Editing a minibinder against a YdhG-like protein

The target is a YdhG-like domain-containing protein from Arcicella.

Target sequence: MAKFLDIDDFIQSKDTSLRPLLLQLRKVIMLAHPTIRERISWSIPFFYCFDHLCYLNVIKKTNVVEVCFAKGFHLSNEAGLLDAKNRKLIKGISFKNLQDYKEKEEGFLETLQEAILFNETNPEIKFYNMVMKKR

Starting binder: DLEVVMEIEVDGIVVTIFVFEDEEDEDDEYVVVIEYDGKSAAFDVDEPDDLTATYDKENDLVTVTVDGETKVFDLDEGKLVQ

Every structure and binding outcome here is computed, and none has been measured.

Are V4G and S40Y together likely to improve, impair or maintain binding? Likely improve. The binder's V4, in its first strand, lies against target I44 and F46, and glycine gives up most of that contact. Binder S40, in the fourth strand, has no steady partner, whereas tyrosine reaches target L89, K134 and R135. An aromatic ring suits leucine and the long carbon stems of lysine and arginine, so the new packing may supply the gain, though this trial cannot separate the edits. The pair becomes the running best.

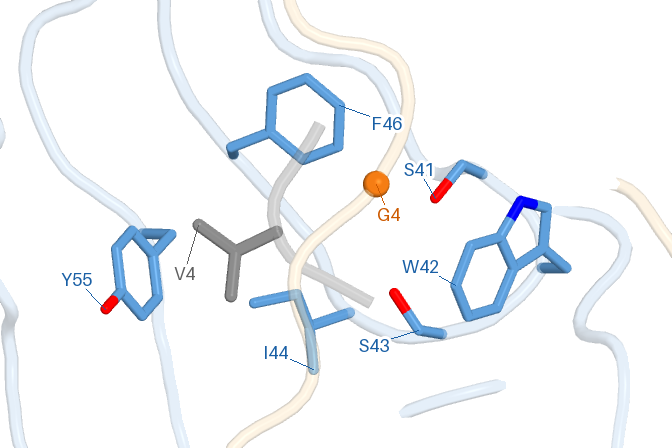
V4G beside target S41, W42, S43, I44, F46 and Y55, with the old side chain gray, the new one orange and target residues blue. Throughout, dashed lines are the polar contacts of just the one model drawn; the description keeps to bonds found in a majority of the models.

Gain, loss or no change from D1L with Y40H? A predicted loss. Leucine at the binder's N-terminus settles against target R39, but histidine at 40 keeps only target K134, letting go of L89 and R135. Binder F18 also leaves L89. The smaller, more polar ring may cover this patch less well. Neither edit is kept.

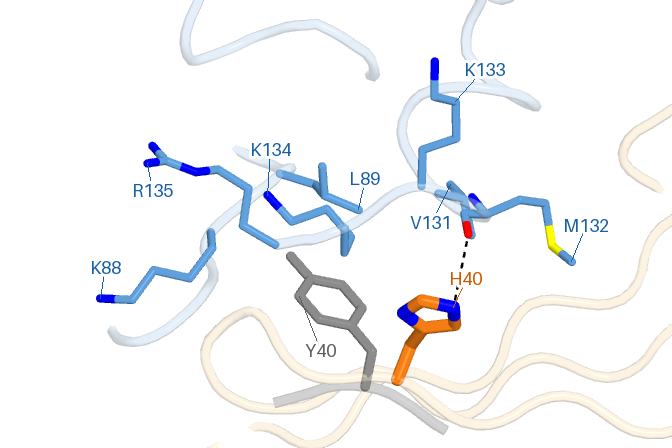
Y40H with target K88, L89 and V131 through R135.

After I13G and L51A, does the binder bind more or less avidly? More avidly, the prediction suggests. Both are loop positions, and their contacts hardly change: 13 still grazes target N86, and 51 still rests on target W42. Elsewhere, binder M6 gains packing on W42, E7 on target Y55 and F18 on target V131, while binder E9 loses its salt bridge to target K85. Smaller side chains may let the binder settle differently, but the local contacts do not explain the gain. Both edits join the running best.

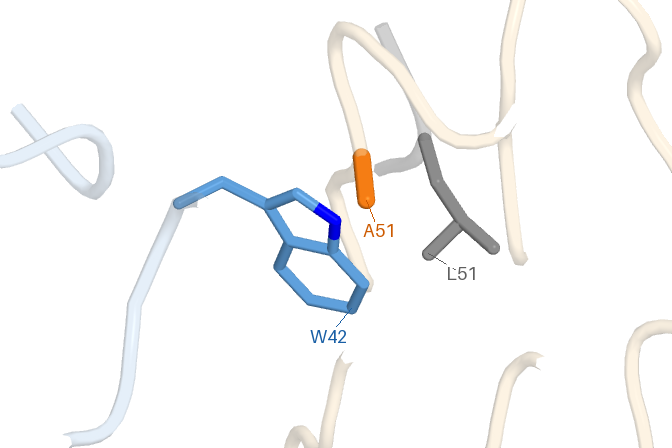
L51A next to target W42.

Should L2P with E7R improve, impair or maintain binding? It likely impairs it. Proline takes binder position 2 off target H52. In the first strand, binder E7 hydrogen-bonds to target Y55 and N57 and forms a salt bridge with R87, despite sitting near the like-charged E66. Arginine keeps the N57 bond and reaches target I44 and the V58 backbone, but gives up Y55 and R87. Binder E3 also loses its salt bridge to target R39. These losses may outweigh the new contacts, and the pair is dropped.

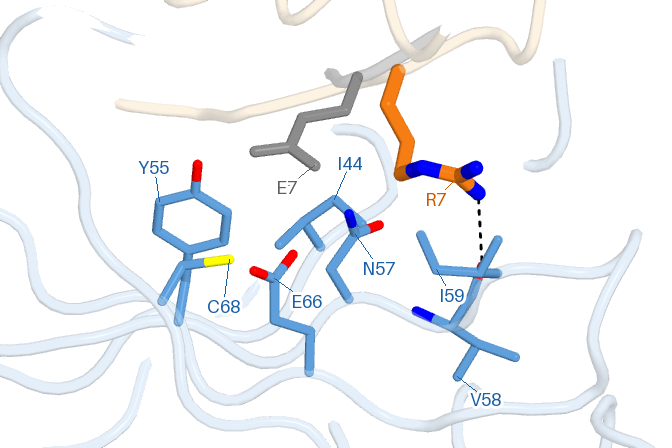
E7R among target I44, Y55, N57, V58, I59, E66 and C68.

Do G38E and Y40E bring a gain, a loss or no change? A large predicted loss. Binder E38, in a loop, only brushes target K88. E40 lies along target K134 but loses L89, as does binder F18. Neither glutamate forms a salt bridge with the nearby lysines, so the edits seem to trade hydrophobic contact for unpaired charge. The running best stands.

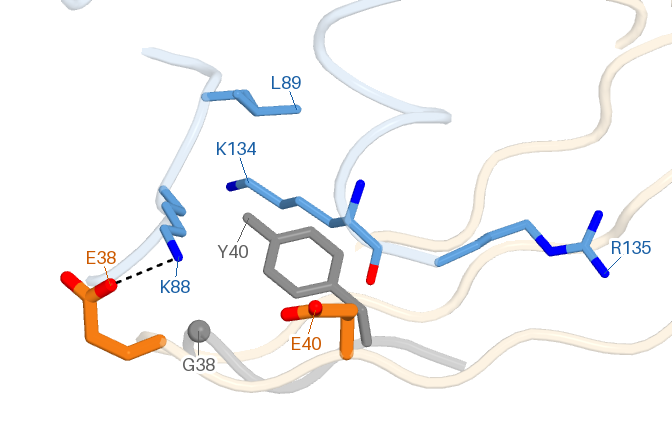
Y40E and G38E near target K88, L89, K134 and R135.

With V14A and Y40T, is binding more or less avid? Much less avid, by prediction. Alanine in the binder's second strand preserves both the backbone hydrogen bond to target N86 and the packing on R87. Threonine at 40 touches target K134 and bonds to its backbone but no longer reaches L89, and binder E7 loses hold of target Y55. The missing ring is a plausible cause, although the smaller residue at 14 may contribute. Both edits are set aside.

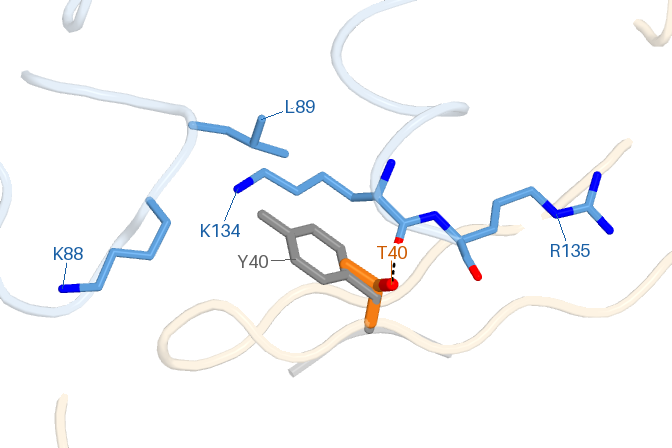
Y40T with target K88, L89, K134 and R135.

Is binding expected to improve, suffer or hold with E23V and Y40L? It likely suffers. Binder E23, in a loop, packs against target Y128 and hydrogen-bonds to it through the backbone, whereas valine hardly meets it. Leucine at 40 contacts target K134 and R135 but misses L89, which suggests that hydrophobicity alone cannot replace tyrosine's shape and reach. Either edit could be responsible, and neither is carried forward.

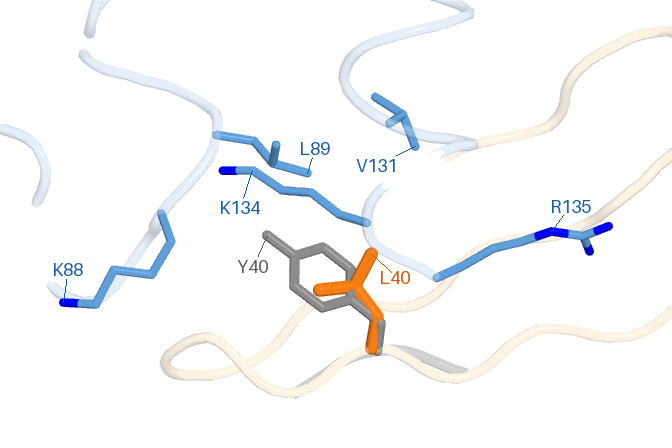
Y40L with target K88, L89, V131, K134 and R135.

Gain, loss or no change from Y36R with D37H? A loss, as modelled. Binder Y36, ending the third strand, only skims target N86, and arginine finds no lasting partner. Histidine at 37 moves against N86, while binder V14 loses its backbone bond to that residue. The pair also makes the binder more positive beside a target loop rich in lysine and arginine, which may be unfavorable. The running best is unchanged.

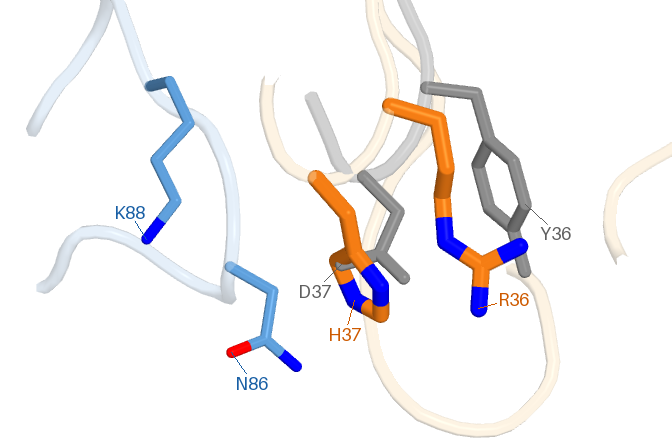
D37H and Y36R near target N86 and K88.

Does the binder hold on more or less avidly after E23L and A51V? Apparently neither, as predicted binding is about the same. Leucine at 23 keeps the packing and backbone bond with target Y128, and valine at 51 stays on target W42. The Y128 contact thus appears not to need a negative charge. With no clear gain, the edits are not adopted.

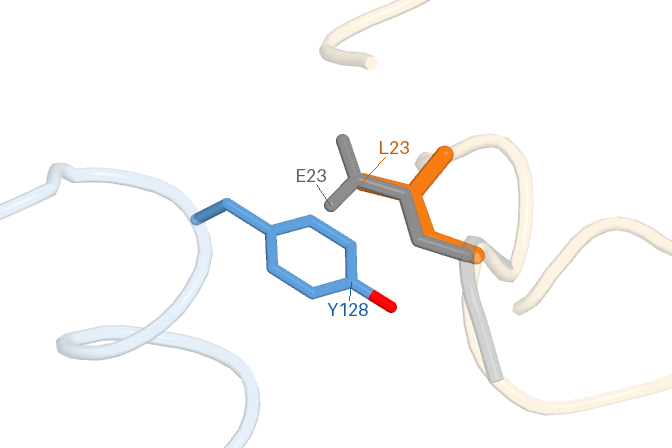
E23L beside target Y128.

Are D1E and F20M likely to improve, impair or maintain binding? Likely maintain. The binder's first residue remains only loosely in touch with the target. In the second strand, methionine at 20 keeps phenylalanine's contacts with target Y128, V131 and M132. It loses target F127, which binder L2 picks up. A flexible hydrophobic side chain seems an adequate substitute on this helical surface, but the running best stays.

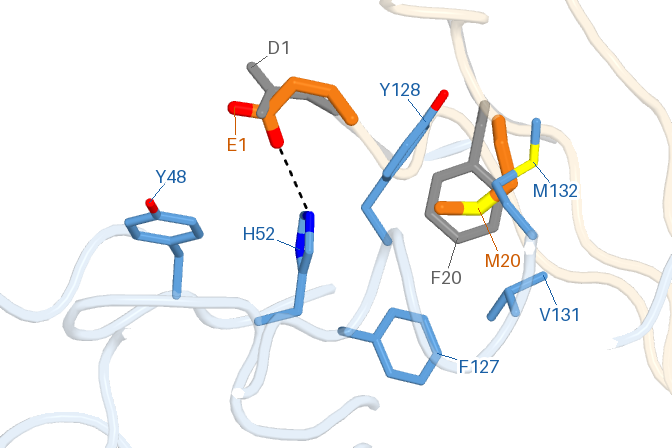
F20M and D1E with target Y48, H52, F127, Y128, V131 and M132.

Do E7L and V31L yield a gain, a loss or no change? A large predicted loss. No reliable bound arrangement emerges, so the new contacts are unknown. Leucine at 7 cannot make glutamate's hydrogen bonds to target Y55 and N57 or its salt bridge to R87. Leucine at 31 adds bulk in the binder's third strand, where valine meets target M132. Either could be disruptive, and both are discarded.

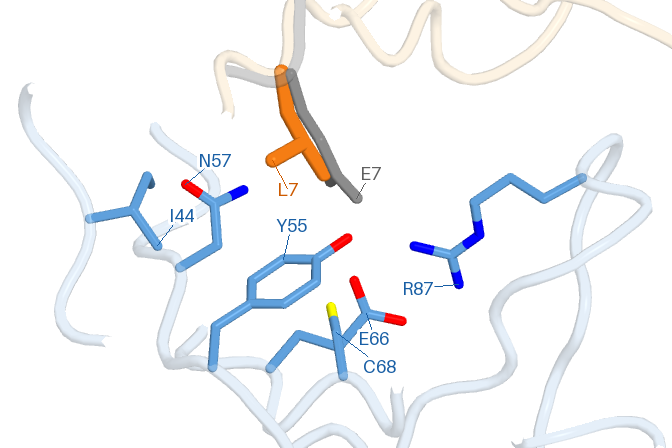
E7L with target I44, Y55, N57, E66, C68 and R87.

After E3Y and V31E, is the target bound more or less avidly? Far less avidly, the prediction says. Tyrosine at binder position 3 gives up the salt bridge to target R39, instead making backbone bonds to R39 and S41 and leaning on W42. Glutamate at 31 keeps target M132 and adds a salt bridge to R135. However, binder F18 loses target V131, and binder E23 loses its bond to target Y128. A longer, charged residue at 31 may unsettle packing along the helix, though E3Y could share the blame. Neither is retained.

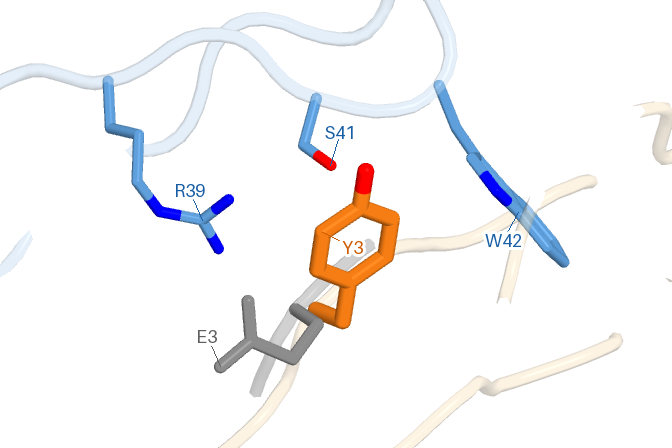
E3Y beside target R39, S41 and W42.

Would M6H with V31F improve, impair or maintain binding? It likely impairs it. Histidine at binder position 6 loses methionine's contact with target W42, and binder P48 loses its backbone bond to the same tryptophan. Phenylalanine at 31 keeps target M132 and adds R135. Weaker contact around W42 may explain the result, though valine could also simply fit better at 31. The running best remains.

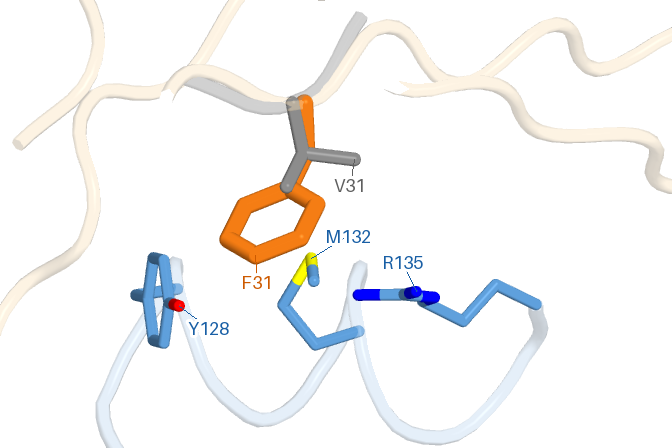
V31F with target Y128, M132 and R135.

Gain, loss or no change from L2Y with A53K? A predicted gain. Binder L2 rests on target H52, whereas tyrosine hydrogen-bonds to target S41 and packs against W42, using both its polar and its aromatic character. Binder E3 takes over H52 and bonds to target Y48, and binder E9 gains target I59. Position 53, in the fifth strand, has no steady target contact before or after. The contacts point toward L2Y, although an indirect effect of A53K is possible. Both enter the running best.

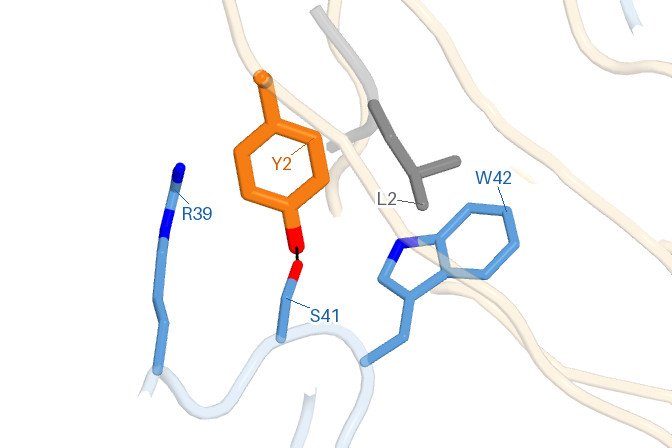
L2Y near target R39, S41 and W42, with the old binder laid onto the new pose.

With D1N and F18G, does the binder bind more or less avidly? Much less avidly, as computed. Binder position 1 just brushes target R39 either way. F18, in the binder's second strand, spans target L89, I90, F127 and V131, and glycine loses all of them. Emptying this hydrophobic site is the likeliest explanation, and glycine may also weaken the strand. The pair is rejected.

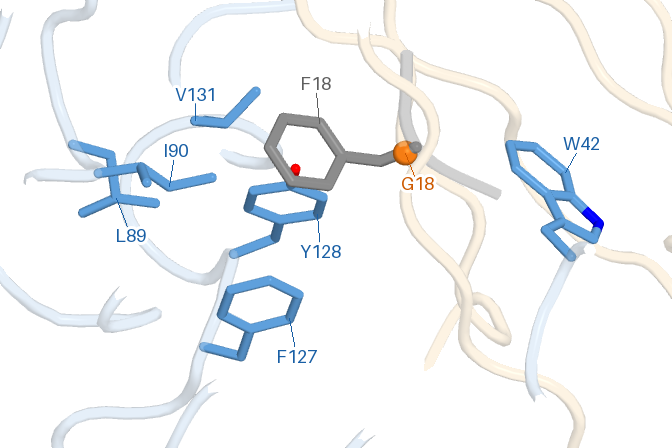
F18G with target W42, L89, I90, F127, Y128 and V131.

Are G13A and T16K expected to improve, impair or maintain binding? They likely impair it greatly. The prediction finds no dependable placement for the binder, so any explanation is tentative. Binder G13 only grazes target K85, and T16, in the second strand, lightly touches target Y55 and R87. Lysine may crowd that space and repel R87, or the loop may fit best with glycine at 13. Neither edit is kept.

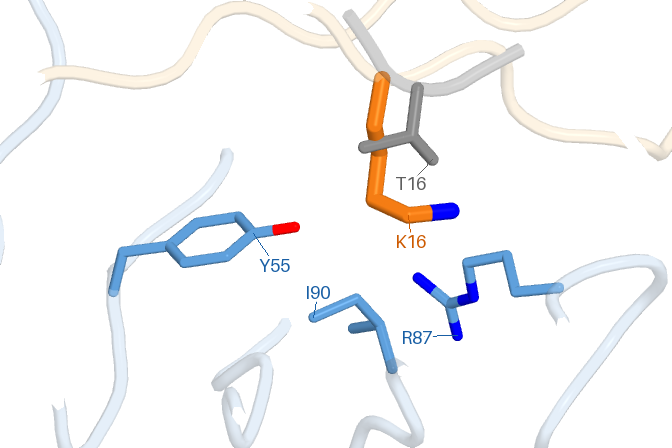
T16K near target Y55, R87 and I90.

The best design overall carries L2Y, V4G, I13G, S40Y, L51A and A53K. It is predicted to bind far better than the starting binder, with a confidently modelled interface.

Final binder: DYEGVMEIEVDGGVVTIFVFEDEEDEDDEYVVVIEYDGKYAAFDVDEPDDATKTYDKENDLVTVTVDGETKVFDLDEGKLVQ

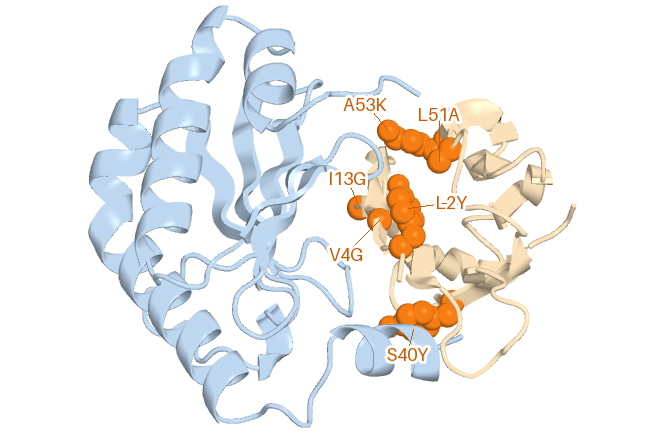
The whole final complex, with the target pale blue, the binder pale orange and side chains that differ from the start as orange spheres.

What does this target want from a binder? The predictions favor hydrophobic cover for its L89, I90 and F127 to M132 surface: phenylalanine at binder position 18, phenylalanine or methionine at 20, and a compact valine at 31. Tyrosine is favored at 40, where it spans target L89 and K134. Around target W42, they favor tyrosine at binder position 2, methionine at 6 and a small hydrophobic residue at 51. On the polar side, binder E7 suits target Y55, N57 and R87, while binder E35 and D37 meet the target's R87 and K88 loop.

The predictions argue against removing the side chain at binder position 18, replacing Y40 or E7, enlarging 31, or adding positive charge near the target's basic loop. Because every trial pairs two edits, these preferences for individual positions remain inferences.